# Nanobody recognition of a staphylococcal MerR family regulator

The target is a MerR family transcriptional regulator from Staphylococcus, possibly a single domain of it: MRIEEVSKKFDIPKSQIRYYEKIGLLYVPRDLNDYRNFDERSIIDLKMIIDLKSLDIDLSDIKYILELFHKTTNRTCNANSTEYIDKVIQKKE

Starting nanobody: QVQLVESGGGLVQAGGSLRLSCAASGYTSSIALIGWFRQAPGKEREGVAAMFSDDGRTLYADSVKGRFTISRDKGKNTVYLQMDSLKPEDTATYYCAAWLSRRYLYGSYQWGQGTQVTVSS

Modelled complex:
Amino acid sequence: MRIEEVSKKFDIPKSQIRYYEKIGLLYVPRDLNDYRNFDERSIIDLKMIIDLKSLDIDLSDIKYILELFHKTTNRTCNANSTEYIDKVIQKKE
Amino acid sequence: QVQLVESGGGLVQAGGSLRLSCAASGYTSSIALIGWFRQAPGKEREGVAAMFSDDGRTLYADSVKGRFTISRDKGKNTVYLQMDSLKPEDTATYYCAAWLSRRYLYGSYQWGQGTQVTVSS
């Protein structure tokens, strides 16, 4: 699916989807033309993010939950994302 | 703030069934997501099943779909994991965990102590 279709399907702005990618919360595969091509896993992960956000769960906790269920860190340069989550947890103390 | 106590673990033969319980106490109204997680020796901890507190929607790992069922009592303070058609690869320590709504100043999540499930072939 393309980002336009996904944005309409989940009633979420494209800018918000791009933000989730930017902060390492979501990984979206690219096709041969470098356009986003949402696969089954990226759709499941986005749906989880939206649902968890609707319950006021912090983004750092959402990342942790996604790693427990889908191990999204295996698909991106996400060593920094793990370190980021750890720093956020420390600040909450 | 929130305390989680697991029970119901044990030894069971492959193909058998087991039911885990997670009793939640304290500020349980702050729970946004509660569920079951497991860790086998030498493996990373992984999600098994979870339930959204607002409407009771469920989430399952692909490896347990159709075999495991998460549910809760009418008071919503006890969450269950019914495990059917158990396989040796389901052997792990099972943890209950809950994530809290940010609107409460209680921290972000809590883990239980864990309960051992061993499935023999």
């Amino acid at each position: 699916m393309r980002i336009e279709e996904v944005s309409k399907k989940f009633d979420i702005p494209k800018s918000q989807i791009r933000y989730y990618e930017k902060i390492g919360l979501l990984y979206v595969p690219r096709d041969l033309n470098d356009y986003r091509n949402f696969d089954e896993r990226s759709i499941i992960d986005l749906k989880m993010i939206i649902d968890l956000k609707s319950l006021d769960i912090d983004l750092s906790d959402i990342k942790y939950i996604l790693e427990l269920f889908h191990k999204t860190t295996n698909r991106t340069c996400n060593a920094n994302s793990t370190e980021y989550i750890d720093k956020v947890i420390q600040k909450k103390e | 703030q929130v305390q989680l106590v697991e029970s119901g673990g044990g030894l069971v033969q492959a193909g058998g069934s087991l039911r885990l319980s997670c009793a939640a106490s304290g500020y349980t109204s702050s729970i946004a997501l509660i569920g079951w997680f497991r860790q086998a020796p030498g493996k990373e901890r992984e999600g098994v099943a979870a339930m959204f507190s607002d409407d009771g929607r469920t989430l399952y790992a692909d490896s347990v779909k159709g075999r495991f069922t998460i549910s809760r009592d009418k008071g919503k303070n006890t969450v269950y994991l019914q495990m059917d058609s158990l396989k040796p690869e389901d052997t792990a320590t099972y943890y209950c965990a809950a994530w809290l709504s940010r609107r409460y100043l209680y921290g972000s999540y809590q883990w239980g102590q864990g309960t051992q499930v061993t499935v023999s072939s």

All structures and effects described here are computed from predicted interfaces, not measured.

## R102F

Binder R102, in CDR3, forms a salt bridge with target D58 and a backbone hydrogen bond with target D56. Phenylalanine here is strongly disfavored by the calculation. The mutant cannot be placed reliably on the target, which suggests that the charge pair helps anchor the loop.

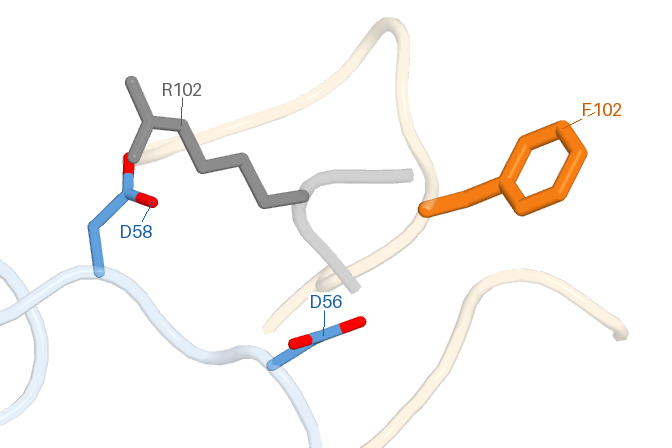
R102F overlaid on the earlier pose near target D56 and D58, with the old side chain gray, the new orange and target residues blue. Here and below, any dashes link polar atoms that lie close in one sampled model; some don't hold up in repeat predictions, and the text doesn't count them.

## R57K+S101D+S108T+Y109F

Binder R57 pairs with target D51 near the like-charged K47, and binder Y109 rests on target Y64; both serines make only glancing contact. The mutant is a far poorer predicted binder. With no dependable model of the complex, no single mutation can be blamed.

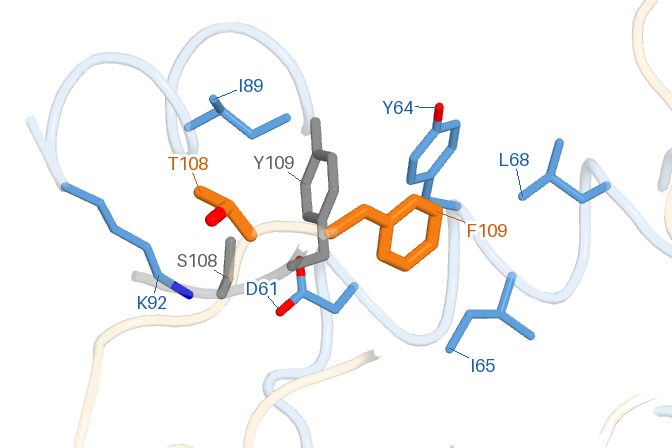
Y109F and S108T overlaid on the earlier pose near target D61, Y64 and K92.

## D54G+R57Y+W99F+R103G

Binder D54 touches target L55, the two arginines pair with target D51 and D56, and the tryptophan spans target D61, Y64, I65 and L68. The calculation heavily disfavors this combination. No reliable pose emerges, perhaps because two salt bridges vanish while a broad aromatic surface shrinks.

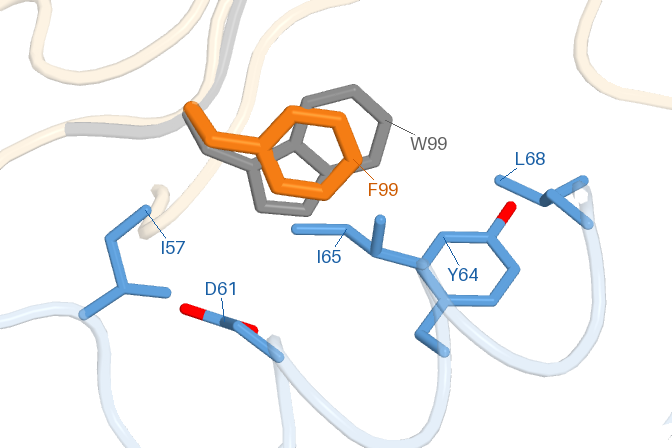
W99F overlaid on the earlier pose near target D61, Y64, I65 and L68.

## D54N+L59I+L100R

Binder D54 lies against target L55, binder L59 meets target M48 and F69, and binder L100 grazes target I57. This mutant is a better predicted binder and becomes the working design. The new residues keep the same partners, so the contacts do not explain the gain.

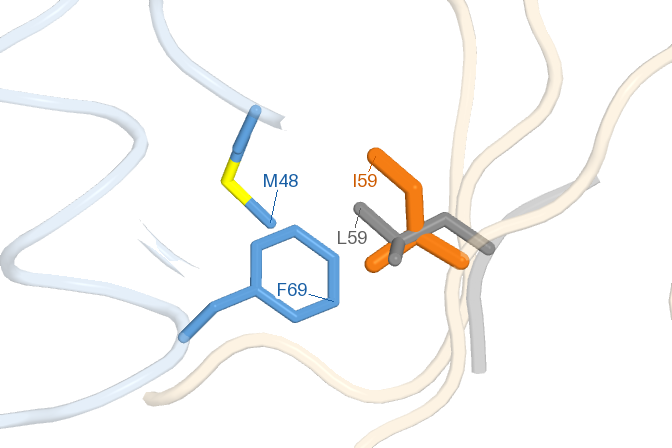
L59I beside target M48 and F69.

## F52T+R57A+S108G+Y109K

Binder F52 covers target D51, L52 and L55, while binder R57 pairs with that same aspartate. In CDR3, S108 hydrogen-bonds to target D61 and Y109 leans on target Y64. The calculation favors the mutant, and all four mutations are carried forward.

Binder T52 now hydrogen-bonds to target D51, both new CDR2 residues touch target M48, and binder I59 reaches target I44. The mutated CDR3 positions largely let go. Smaller side chains may let CDR2 settle against the target helix, though their share of the gain is not isolated.

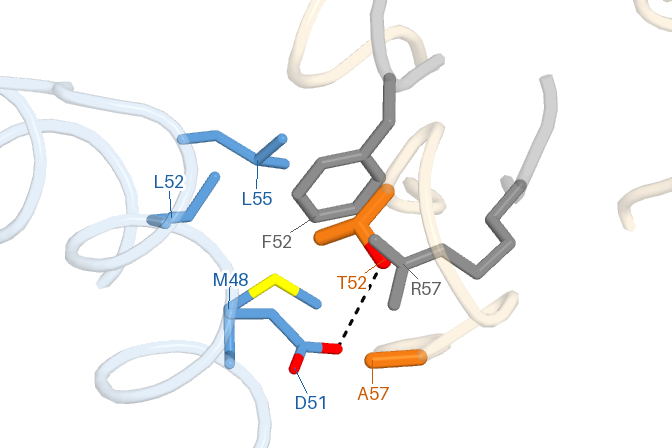
F52T and R57A beside target M48, D51, L52 and L55.

## Y106G

Binder Y106, in CDR3, has no lasting contact with the target. Glycine makes a better predicted binder and joins the working design. It makes no steady contact either, but binder D55 gains a salt bridge with target K47 as a few other contacts lapse. The effect is probably indirect, perhaps through loop shape.

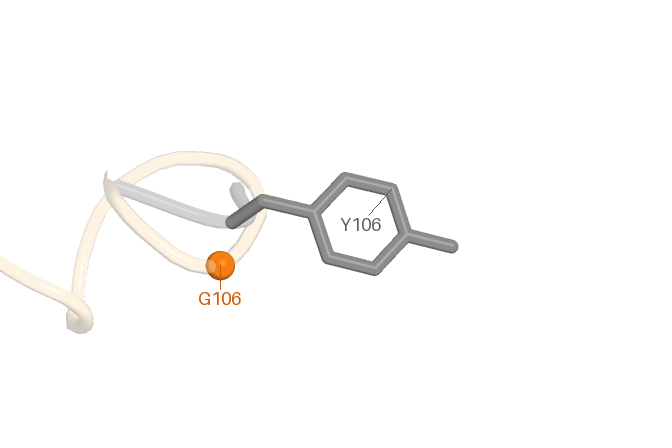
Y106G, with no target residue near enough to draw.

## N54Y+D55E+S101T+R103W

Binder N54 touches target D51 and L55, and binder D55 pairs with target K47. In CDR3, S101 hydrogen-bonds to the backbone of target L55, and R103 brushes target D56. The result is a poorer predicted binder. Both the salt bridge and the hydrogen bond disappear, suggesting that even conservative substitutions can upset polar geometry.

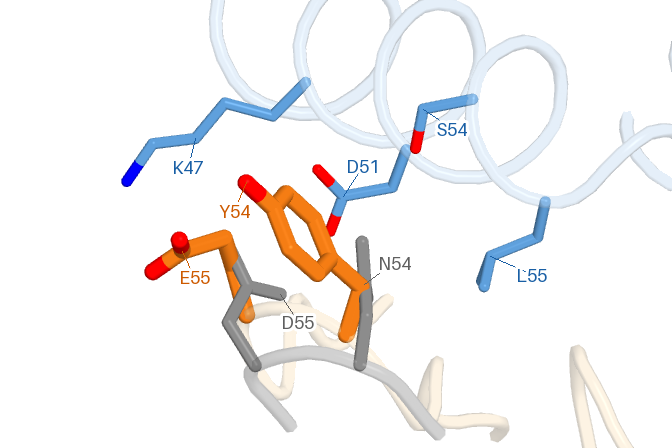
N54Y and D55E beside target K47, D51 and L55.

## N54D+I59L+R103S

Binder N54 sits against target D51 and L55, binder I59 against target I44, M48 and F69, and binder R103 skims target D56. This set is disfavored by the calculation. The new serine hydrogen-bonds to target D56, but the leucine keeps only target F69, and the salt bridge to target K47 is lost. Repulsion between the new aspartate and target D51 may add to the cost.

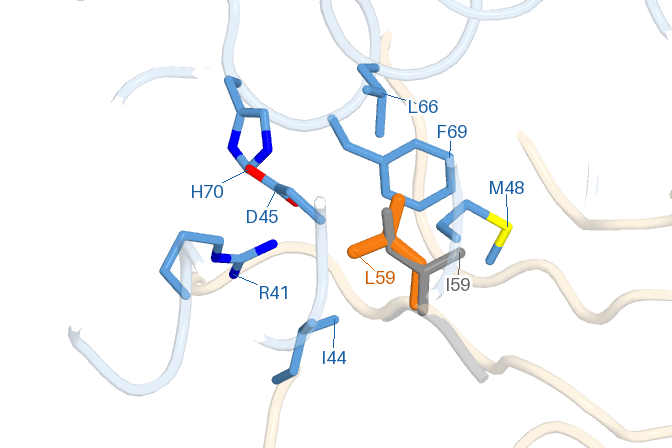
I59L beside target I44, M48 and F69.

## L33Y

Binder L33, in CDR1, nestles against target L52 and I65. Tyrosine yields a much poorer predicted binder. The ring adds a contact with target I57, but binder T52 loses target M48 and D51, hydrogen bond included. The extra bulk probably displaces neighboring CDR2.

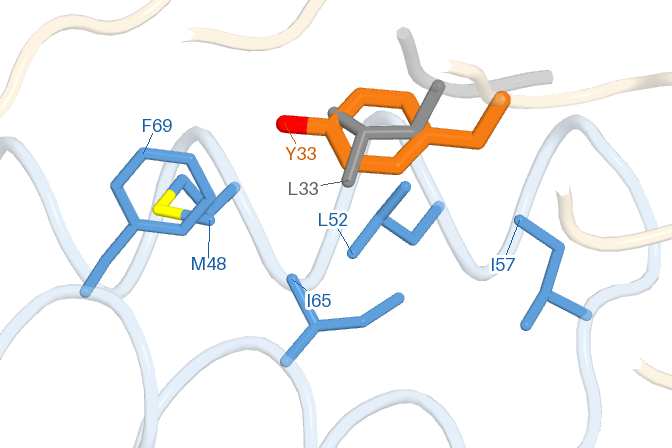
L33Y among target M48, L52, I57 and I65.

## W99Y

Binder W99 lies across target D61, Y64 and I65. The calculation disfavors tyrosine here. Of those partners only I65 remains, and binder R102 loses its backbone hydrogen bond to target D56. The smaller, hydroxyl-bearing ring seems to cover this helix less well.

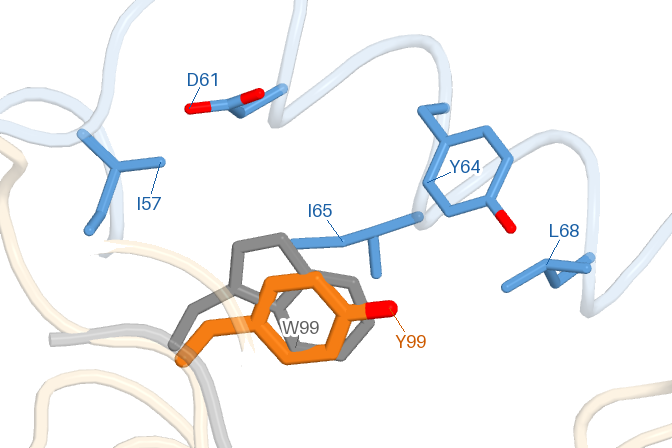
W99Y beside target D61, Y64 and I65.

## D55E+W99F+S101G+R102T

Binder D55 and R102 form salt bridges with target K47 and D58, respectively. The tryptophan covers target D61, Y64 and I65, and the serine bonds to the backbone of target L55. The mutant is strongly disfavored by the calculation. Both salt bridges and the serine's bond are gone, and phenylalanine misses target D61; these losses plausibly add up.

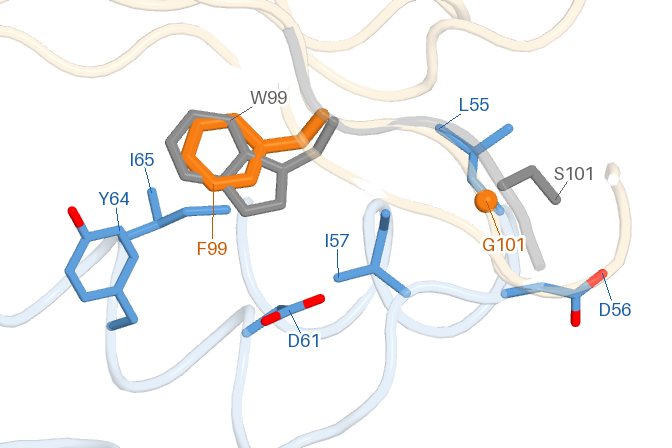
W99F and S101G beside target L55, D61, Y64 and I65.

## S53T+N54G+I59L+W99F

In CDR2, S53 grazes target L55, N54 meets target D51 and L55, and the isoleucine touches target I44, M48 and F69. Binder W99 rests on target D61, Y64 and I65. Together the mutations give a far poorer predicted binder. Phenylalanine keeps the tryptophan's partners, but glycine nearly loses contact and leucine retains only target F69. Thinner CDR2 packing is a likely contributor.

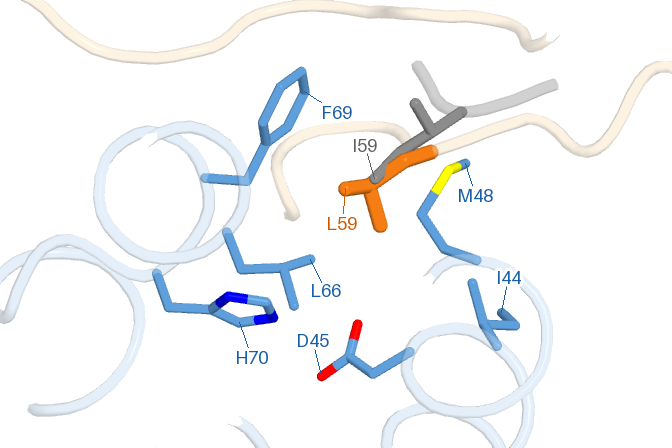
I59L near target I44, M48 and F69.

## T52F+A57R+I59L+W99F

Binder T52 hydrogen-bonds to target D51, and binder A57 touches target K47. The isoleucine spans target I44, M48 and F69, and the tryptophan target D61, Y64 and I65. The calculation disfavors this mutant by a wide margin. Arginine regains its salt bridge with target D51 but lies near target K47, which loses its pairing with binder D55. Leucine holds only target M48. The bulkier CDR2 may fit less well, although W99F could share the blame.

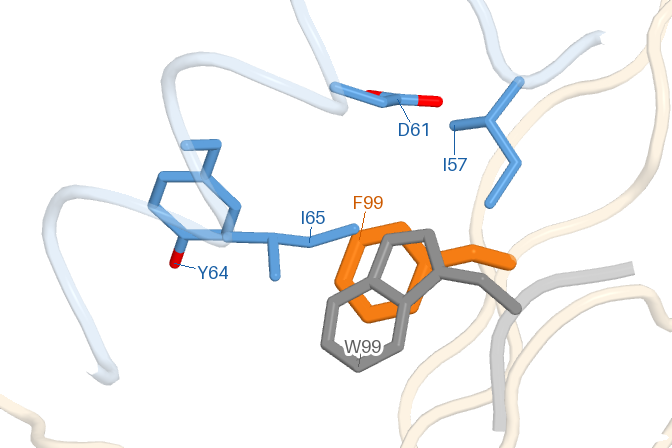
W99F beside target I57, D61, Y64 and I65.

## R100I

Binder R100 only skims target I57. The calculation is essentially indifferent to isoleucine, and the working design keeps arginine. Contact remains marginal, which probably explains why charge matters little here.

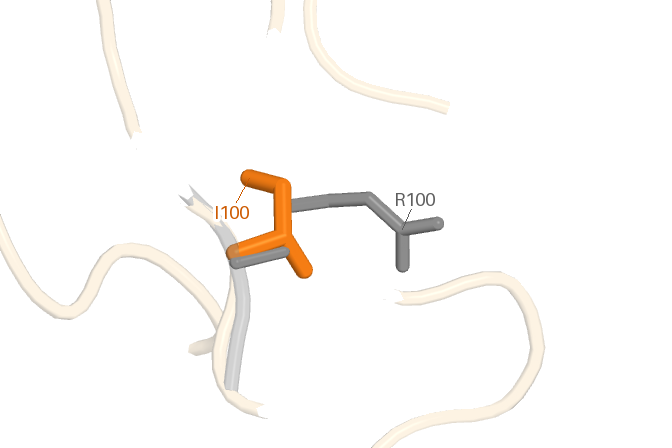
R100I, with no target residue close enough to show.

## T52G+N54I+R102M+K109R

Binder T52 hydrogen-bonds to target D51, and binder N54 touches target D51 and L55. In CDR3, R102 pairs with target D58, while K109 brushes target Y64. This is a much poorer predicted binder. Isoleucine keeps the asparagine's partners and the new arginine rests on target Y64, but glycine loses contact and methionine cannot pair with target D58. The surviving backbone bond to target D56 apparently does not suffice.

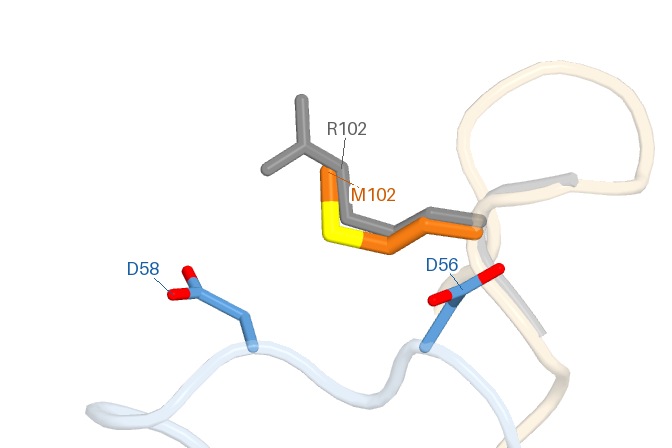
R102M beside target D56 and D58.

## A57Y

Binder A57 sets its methyl group against target K47. Tyrosine is sharply disfavored by the calculation. It touches target K47 and M48, while binder T52 loses target M48 and its hydrogen bond to target D51. As with L33Y, a large ring appears to gain contact at the threonine's expense.

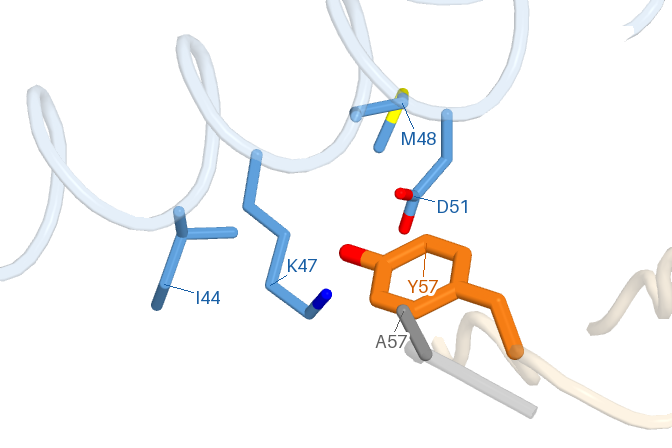
A57Y beside target I44, K47, M48 and D51.

## The final design and what the predictions favor

The best design combines D54N+L59I+L100R, F52T+R57A+S108G+Y109K and Y106G. It is a far better predicted binder than the starting nanobody, with a confidently modelled interface.

Final sequence: QVQLVESGGGLVQAGGSLRLSCAASGYTSSIALIGWFRQAPGKEREGVAAMTSNDGATIYADSVKGRFTISRDKGKNTVYLQMDSLKPEDTATYYCAAWRSRRYLGGGKQWGQGTQVTVSS

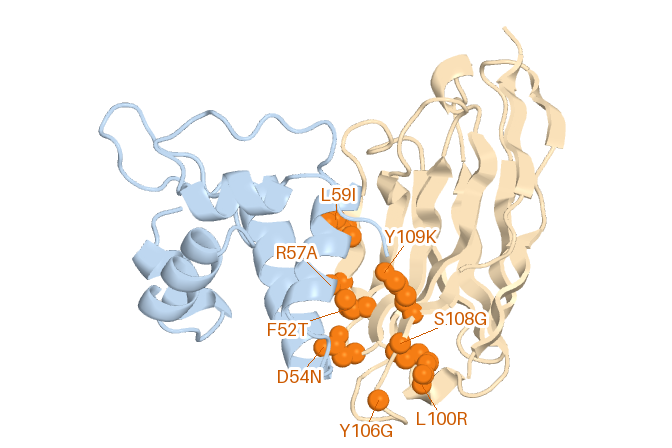
The final complex, with the target pale blue, the binder pale orange and side chains that differ from the start as orange spheres.

The predictions favor a closely fitted hydrophobic center. Binder L33 meets target L52 and I65, the branched binder I59 spans target I44, M48 and F69, and the broad ring of binder W99 covers target D61, Y64 and I65. Binder A32, F37 and A50 add packing, though they are never varied.

Around this center, the favored design matches the target's polar groups: binder R102 with target D58, binder D55 with target K47, and the small hydroxyl side chains of binder T52 and S101 with target D51 and the target L55 backbone. Apart from R102, support for these choices comes from combined mutations. Alanine suits binder position 57 and glycine position 106, while position 100 accepts arginine or isoleucine.

In the binder, the predictions argue against tyrosine at 33 or 57, a smaller ring at 99 and loss of the arginine at 102. More tentatively, they also disfavor leucine at 59 and an acid at 54, beside target D51.